# Nanobody substitutions against an Acidimicrobiales thioesterase

Target, a thioesterase from Acidimicrobiales: MAHHAQVRIRYGEVDPQGVVFNAHYLAYIDDVFDNWLRELTPRLEDLGWEIMLKAAFIEWHGPAGVGDVLDVTVEVVRWGTTSLDVEFDLSVGDRQVMTAKVTYVGVTIGEHRPIPPPDEVRAHLSA

Starting nanobody, numbered sequentially along the chain: QVQLVESGGGLVQPGGSLRLSCAASGFTSSNIIMAWFRQAPGKEREGVSWLDPSGSRATYVDSVKDRFTISRHNANNTVYLQMNMLKPEDTAIYYCAAFRVLDRDSGLGFYIYWGQGTQVTVSS

Predicted complex (target, then binder):
């Protein structure tokens, strides 16, 4: 059910309230989730389906610094008809650093009309 | 109700310049992070640049630093991306995004709105 990844903090600013800090963490979690999806197929667009971020809620729980390795746990916690909620837990060792809940909407290529996920995507993210 | 409309895309030669515009409407809050993303053929959508709500702090992905400038000009929630020294690898659909910030005691929430995209093609 849960997917695991590691990410090294590469950017010099670790201010949890700054725009730069939030942008970097969004990039980290987007990369993790996208890599997980592409384990199914490197060409997701061939399925006629792509995801778009609809909402994110990010909470800071503790410090992390440049050079730390984040252990990232990713799990789909809700399936809607065309949307899904994904929870991310980022830690350094046993110390929780950040959690995020992200709502993605699956959409058609190009027109971005909401559509349900292909069965193989749902099966992949549920394994 | 919320709409983001990109414009300014097109075909340009390597080394050329383009300015993208994003007209935002329908927002009821001024606490908005404006951003540009892009998606090259066969690649994942990636962040390019972010501008804080005040318009004073900009962030760029390393591959576009010193070539691209995000800015806001004379308009609430209207943002530009000046792209100079364009390279073939900058070819992509460019998307405007708006992150509506939700203040929390222990964290930050965002609602994210997307434009439809504008094509930029850099070819010799």

All structures and binding effects here were computed rather than measured, and they may be mistaken.

## Step 1: Arg57→Asn and Tyr111→Arg

Arg57→Asn in CDR2 with Tyr111→Arg in CDR3 was computed to be unfavorable. Arg57 had formed a salt bridge with target Glu13, which neutral asparagine cannot make, and Tyr111 had rested on target Ala55. The variant could not be docked reliably, and neither substitution could be singled out. Both were dropped.

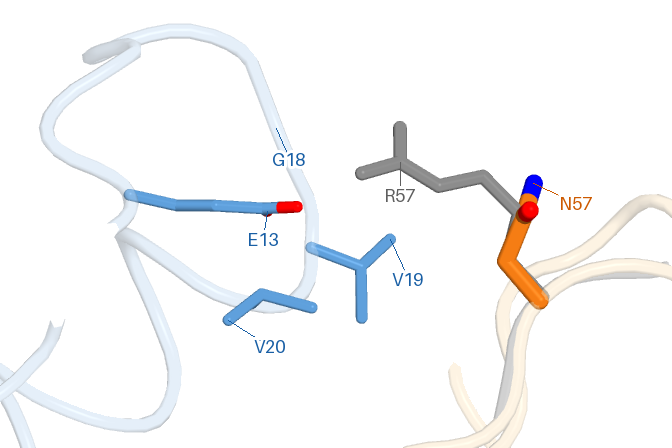
Arg57→Asn near target Glu13 and Val19, overlaid on the earlier pose, with the old side chain gray, the new one orange and target residues blue. Only one of the repeated predictions is pictured each time, with dashes for its possible hydrogen bonds; the discussion ignores those that don't recur across predictions.

## Step 2: Ser106→Arg

Ser106→Arg in CDR3 gave a predicted loss and was set aside. The serine had only grazed target Glu59 and Trp60. An arginine might have paired with that glutamate, but no dependable pose emerged, so the contacts left the loss unexplained.

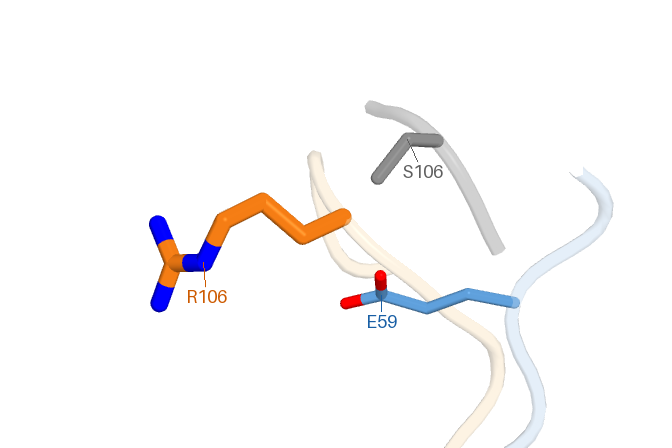
Ser106→Arg beside target Glu59, overlaid on the earlier pose.

## Step 3: Asp52→Ser, Phe110→Ser and Ile112→Tyr

With Asp52→Ser in CDR2 and Phe110→Ser and Ile112→Tyr in CDR3, the nanobody was less likely to bind, by the model. Asp52 had no consistent partner, but the other two lay along a target β-strand. Phe110 packed against target Asn22 and Ile58, and Ile112 against Leu53, Lys54 and Ala55, while their backbones hydrogen-bonded to Ala56 and Lys54 respectively. Removing one ring and adding another may have spoiled this fit, though the pose was too uncertain to tell. None was kept.

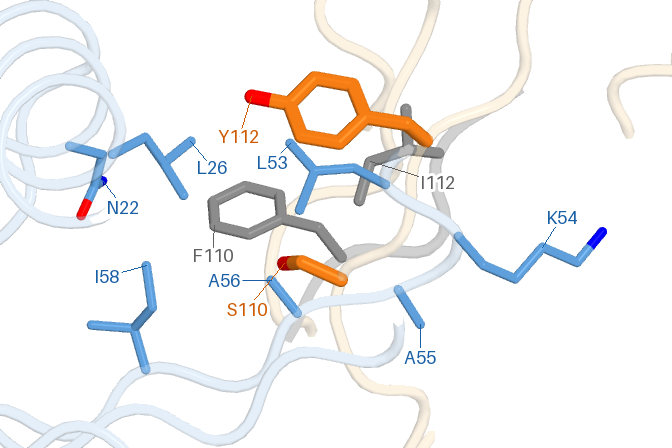
Ile112→Tyr and Phe110→Ser near target Asn22, Leu53, Lys54 and Ile58, overlaid on the earlier pose.

## Step 4: Phe110→Ile and Ile112→Pro

Phe110→Ile with Ile112→Pro was predicted to be damaging and was discarded. Proline lacks an amide hydrogen and suits β-pairing poorly, so it may have disrupted the backbone bonding to target Lys54. Isoleucine also has less reach than the ring that met target Asn22 and Ile58. With no reliable pose, both explanations remained inferences.

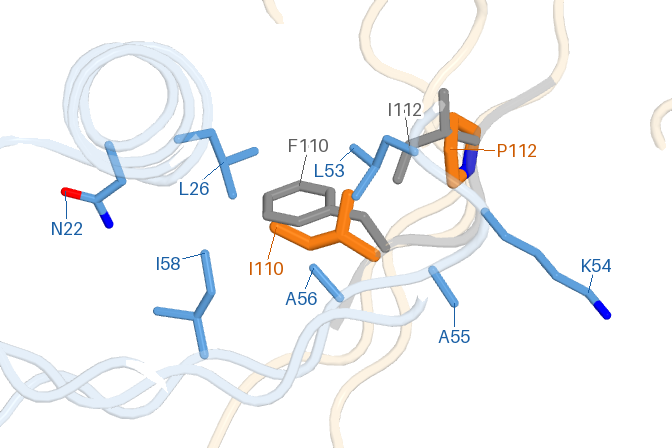
Phe110→Ile and Ile112→Pro with target Asn22, Lys54, Ala56 and Ile58.

## Step 5: Ser106→Asn and Ile112→Leu

A predicted loss followed Ser106→Asn and Ile112→Leu, and the starting sequence remained the best design so far. The variant's placement was again uncertain. Leucine lacks the β-branching that favors an extended backbone, which may have mattered against target Leu53 through Ala55. However, replacing Ser106, at the edge of target Glu59 and Trp60, had already been unfavorable on its own.

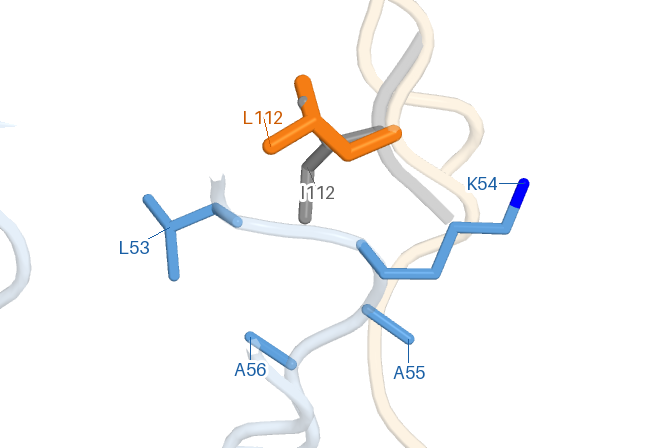
Ile112→Leu along target Leu53 through Ala56, overlaid on the earlier pose.

## Step 6: Gly109→Tyr

Gly109→Tyr in CDR3 was computed to be favorable and gave a new best design so far. Glycine had scarcely reached target Ala56 and Phe57, whereas tyrosine packed against Phe57. The ring probably covered exposed hydrophobic surface, and losing glycine's flexibility may have steadied the loop. In CDR2, Trp50 gained contact with target Tyr11, and Thr59 gained a hydrogen bond to target His24.

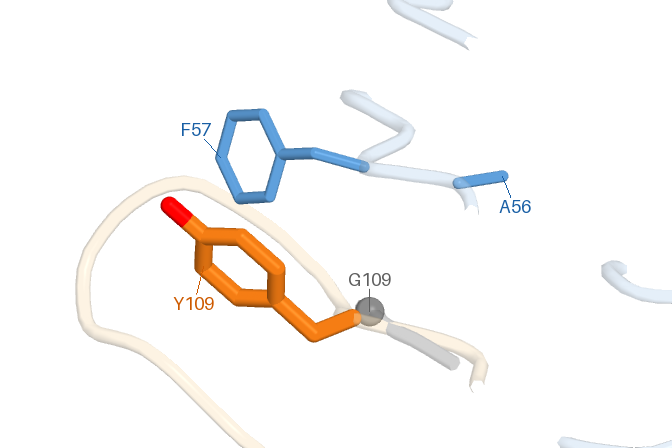
Gly109→Tyr beside target Ala56 and Phe57.

## Step 7: Leu108→Ile

Leu108→Ile in CDR3 was predicted to be tolerated, with essentially no change, and was not adopted. Leucine's packing against target Asn22 disappeared, but the backbone hydrogen bond to target Ile58 survived. The main chain seemed to matter more here than the side chain's branching.

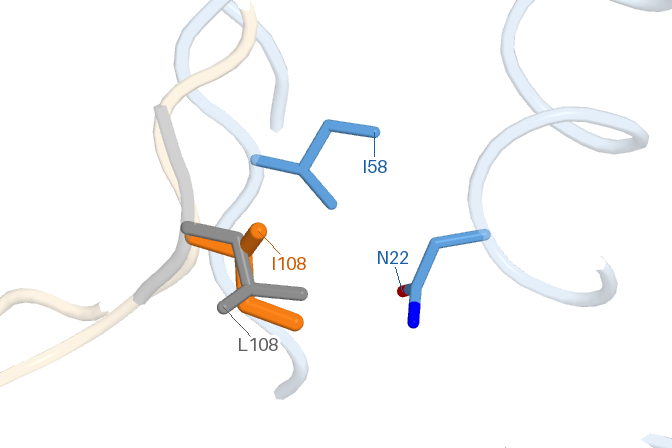
Leu108→Ile with target Asn22 and Ile58.

## Step 8: Thr59→Asn

Thr59→Asn in CDR2 produced a large predicted loss and was rejected. Threonine had both packed against target His24 and hydrogen-bonded to it. Asparagine places its polar atoms farther out and lacks the methyl group, so it plausibly could not do both jobs. The variant had no trustworthy pose in which to check this.

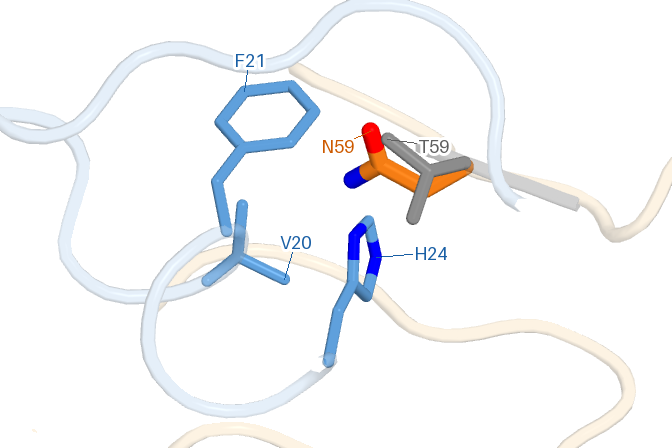
Thr59→Asn near target Val20, Phe21 and His24, overlaid on the earlier pose.

## Step 9: Trp50→His

Trp50→His in CDR2 made the nanobody far less likely to bind, by the model, so tryptophan stayed. Its indole had spanned target Tyr11, His24 and Ala27. The smaller, more polar imidazole probably could not cover that surface, and the variant found no convincing pose.

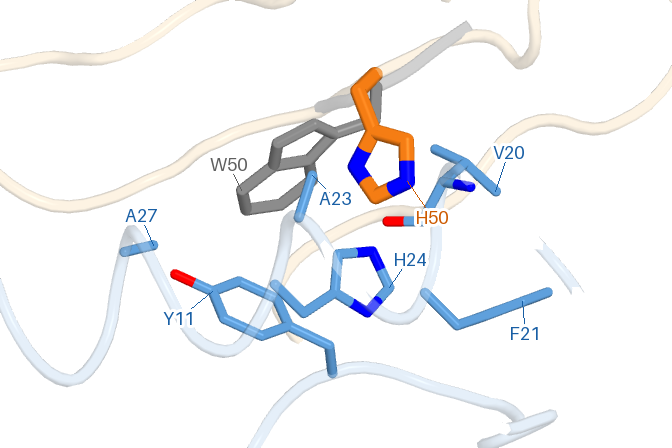
Trp50→His near target Tyr11, His24 and Ala27, overlaid on the earlier pose.

## Step 10: Tyr109→Trp and Phe110→Tyr

Together, Tyr109→Trp and Phe110→Tyr were computed to be unfavorable and were not retained. Tyr109 had lain against target Phe57, while Phe110 sat among target Asn22, Leu26 and Ile58. A bulkier ring at the first site or a hydroxyl in the largely nonpolar second could have been responsible, but the uncertain pose did not distinguish them.

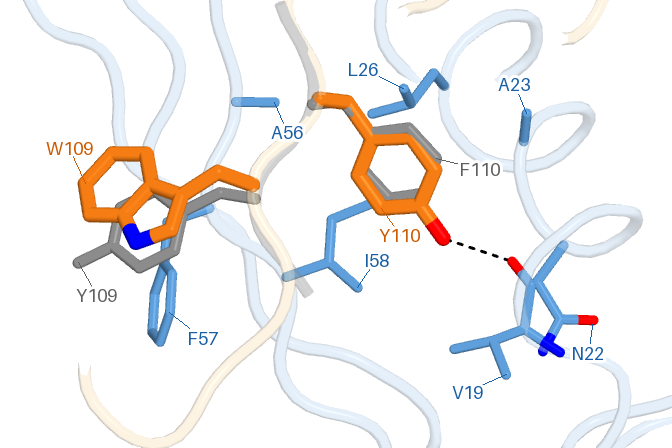
Phe110→Tyr and Tyr109→Trp with target Asn22, Leu26, Phe57 and Ile58.

## Step 11: Asp103→Arg and Tyr111→Glu

Asp103→Arg and Tyr111→Glu, both in CDR3, brought a predicted gain and were carried forward. Asp103 had made no steady contact, and the arginine just brushed target Gln17. Glu111 gave up the tyrosine's packing on target Ala55, which binder Tyr109 now contacted. The glutamate's charge may have suited nearby target Lys54, but it only skimmed that residue and Ala55, with no salt bridge. Neither substitution could be credited alone.

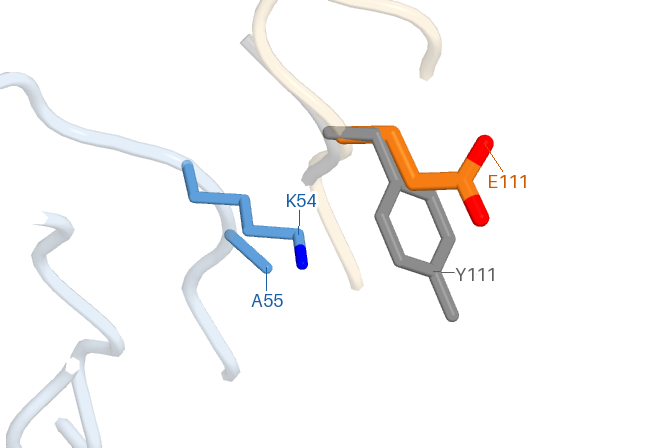
Tyr111→Glu beside target Lys54 and Ala55.

## Step 12: Ile32→Val, Arg100→Asp and Leu108→Ile

Ile32→Val in CDR1, with Arg100→Asp and Leu108→Ile in CDR3, was predicted to be advantageous and became the best design so far. Positions 32 and 100 had no stable target contact before or after. Ile108 kept the backbone bond to target Ile58 and traded packing on Asn22 for Gln17. Since Leu108→Ile had been neutral alone in an earlier background, the contacts did not readily explain the gain; an indirect effect on the loops was possible.

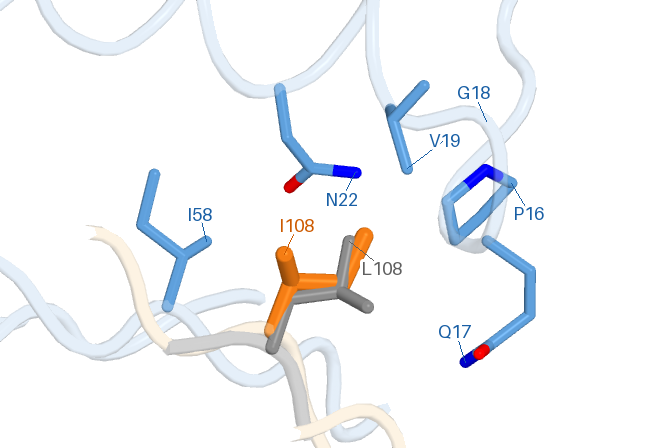
Leu108→Ile with target Gln17, Asn22 and Ile58.

## Step 13: Tyr109→Phe and Phe110→Ile

The model made binding less likely with Tyr109→Phe and Phe110→Ile, and both were dropped. Phe109 preserved tyrosine's packing against target Ala55, Ala56 and Phe57. Ile110 retained the backbone bond to Ala56 but lost contact with target Asn22, while framework Tyr95 gained a hydrogen bond to target His112. The missing ring at 110 seemed the likelier cause, although the lost hydroxyl at 109 could not be excluded.

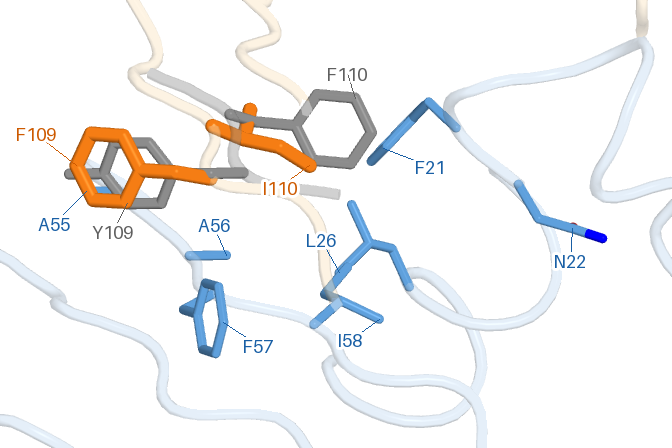
Phe110→Ile and Tyr109→Phe with target Asn22, Ala55, Ala56 and Phe57.

## Step 14: Arg57→Tyr and Arg104→Leu

Arg57→Tyr in CDR2 with Arg104→Leu in CDR3 was computed to be favorable, and both were kept. Arg57, by then salt-bridged to target Asp15, gave way to a ring packed against target Pro16. Arg104 had only brushed target Gln17 and Val19, whereas leucine settled against Phe57. Binder Arg103 also gained a hydrogen bond to the Gln17 backbone. The added nonpolar contact may have outweighed losing the salt bridge, Thr59's packing on target His24 and Ser106's hydrogen bond to target Glu59.

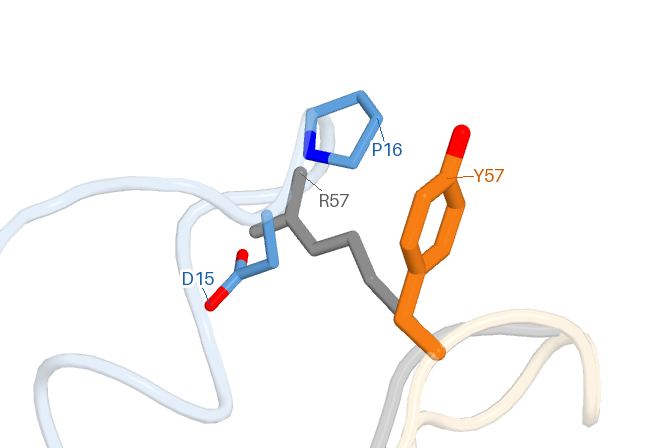
Arg57→Tyr beside target Asp15 and Pro16.

## Step 15: Leu51→Phe and Tyr109→Leu

Leu51→Phe in CDR2 with Tyr109→Leu was predicted to be severely damaging and was discarded. Leu51 had grazed target Val20, and phenylalanine made no lasting contact. Leu109 still reached target Phe57 but no longer covered Ala55 and Ala56. Binder Trp50 and Thr59 also lost their interactions with target His24, as did Phe99 with target Leu26. Reduced coverage of the strand, distortion of CDR2 or both could have loosened the interface.

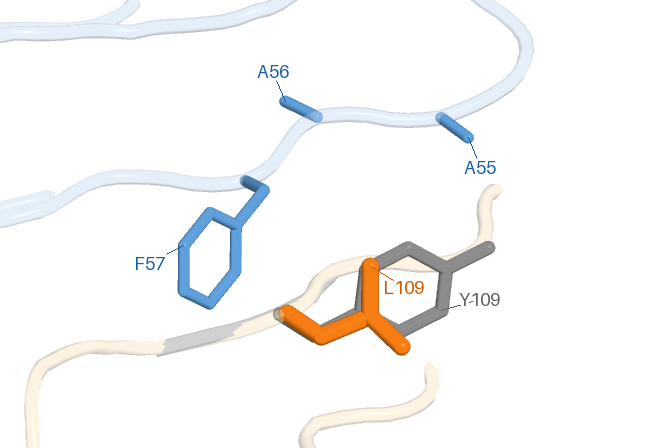
Tyr109→Leu with target Ala55, Ala56 and Phe57.

## Step 16: Pro53→Leu

For Pro53→Leu in CDR2, the result was a predicted loss, and proline stayed. It had packed against target Gln17 and Val19, while leucine found no steady partner. Binder Tyr57 lost target Pro16, Phe110 lost target Leu26, and framework Glu44 came near the like-charged target Asp30. Proline's rigid ring probably helped shape CDR2 as well as making contact itself.

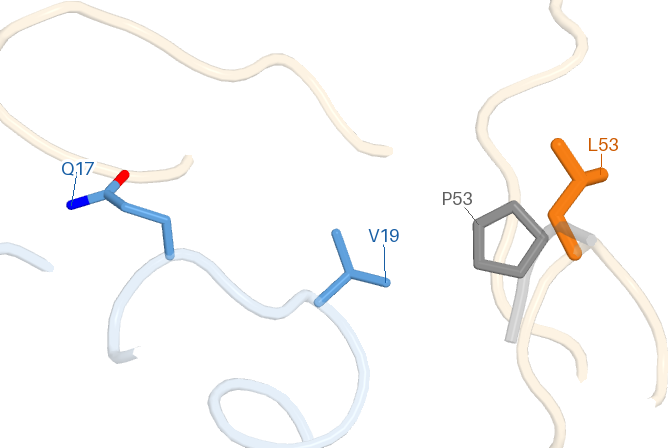
Pro53→Leu near target Gln17 and Val19.

## Step 17: Trp50→Gln and Tyr57→Asp

Trp50→Gln with Tyr57→Asp was computed to be strongly unfavorable and was rejected. The pose shifted. Gln50 packed against target Phe21 and hydrogen-bonded to its backbone, replacing tryptophan's contact with His24, while Asp57 left target Pro16 and only grazed Gln17. Binder Glu44 exchanged packing on target Asp34 for a salt bridge with Arg38, Ser106 made a backbone bond with target Trp60, and Phe110 reached target Leu53. These gains apparently did not offset losing both rings, along with the packing of Pro53 on target Val19 and Thr59 on Val20.

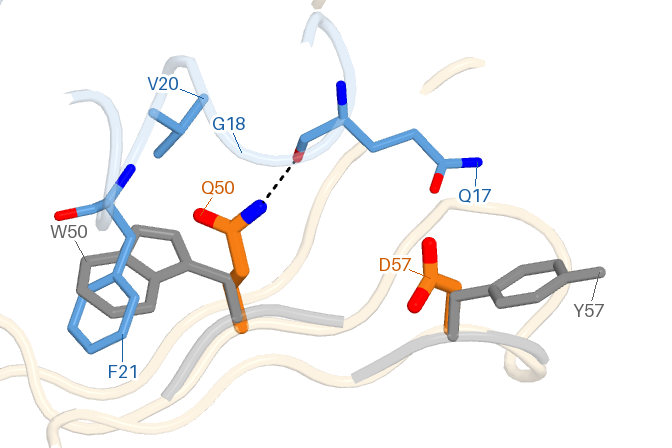
Trp50→Gln and Tyr57→Asp near target Gln17, Val20 and Phe21, with the old binder overlaid on the new pose.

## The final design

The best design overall came from step 14 and carried Ile32→Val, Arg57→Tyr, Arg100→Asp, Asp103→Arg, Arg104→Leu, Leu108→Ile, Gly109→Tyr and Tyr111→Glu. By the model, it was far more likely to bind than the starting nanobody, and its interface was confidently predicted.

Final sequence: QVQLVESGGGLVQPGGSLRLSCAASGFTSSNVIMAWFRQAPGKEREGVSWLDPSGSYATYVDSVKDRFTISRHNANNTVYLQMNMLKPEDTAIYYCAAFDVLRLDSGIYFEIYWGQGTQVTVSS

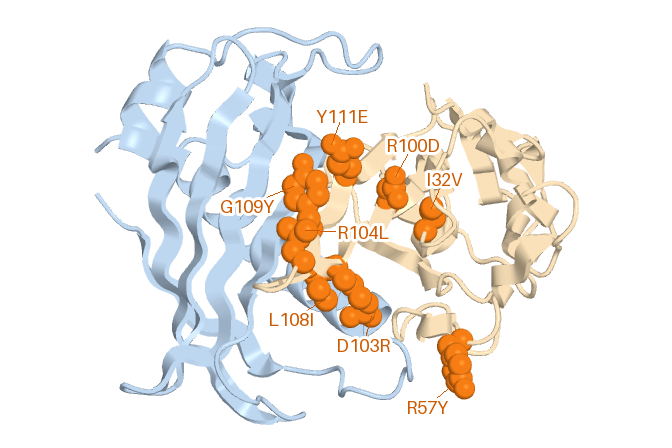
The whole final complex, with the target pale blue, the binder pale orange and side chains that differ from the start as orange spheres.

## What this target wants from a binder

The predictions favor a CDR3 that runs along the target's β-strand, with the backbones of binder Ile108, Phe110 and Ile112 bonded to target Ile58, Ala56 and Lys54, and framework Trp114 bonded to the Leu53 backbone. Position 108 accepted leucine or isoleucine. Tyrosine was preferred at 109, covering target Ala55 through Phe57 with Leu104 also on Phe57. Phenylalanine suited 110, against target Asn22, Leu26 and Ile58, and isoleucine suited 112. Every variant replacing Tyr109, Phe110 or Ile112 was a predicted loss, though all carried more than one substitution.

In CDR2, the predictions favor the large ring of Trp50 and the short hydroxyl side chain of Thr59 at target His24, and rigid Pro53 against target Gln17 and Val19. Single substitutions supported each of these. Tyrosine at 57, on target Pro16, was favored as part of a pair.

The changes to avoid, by the model, are smaller polar residues at binder position 50, asparagine at 59, leucine at 53, arginine at 106 and probably proline within the paired strand. Close nonpolar packing and backbone pairing appeared to be better guides than salt bridges, since one predicted gain gave up a salt bridge and one large predicted loss acquired one.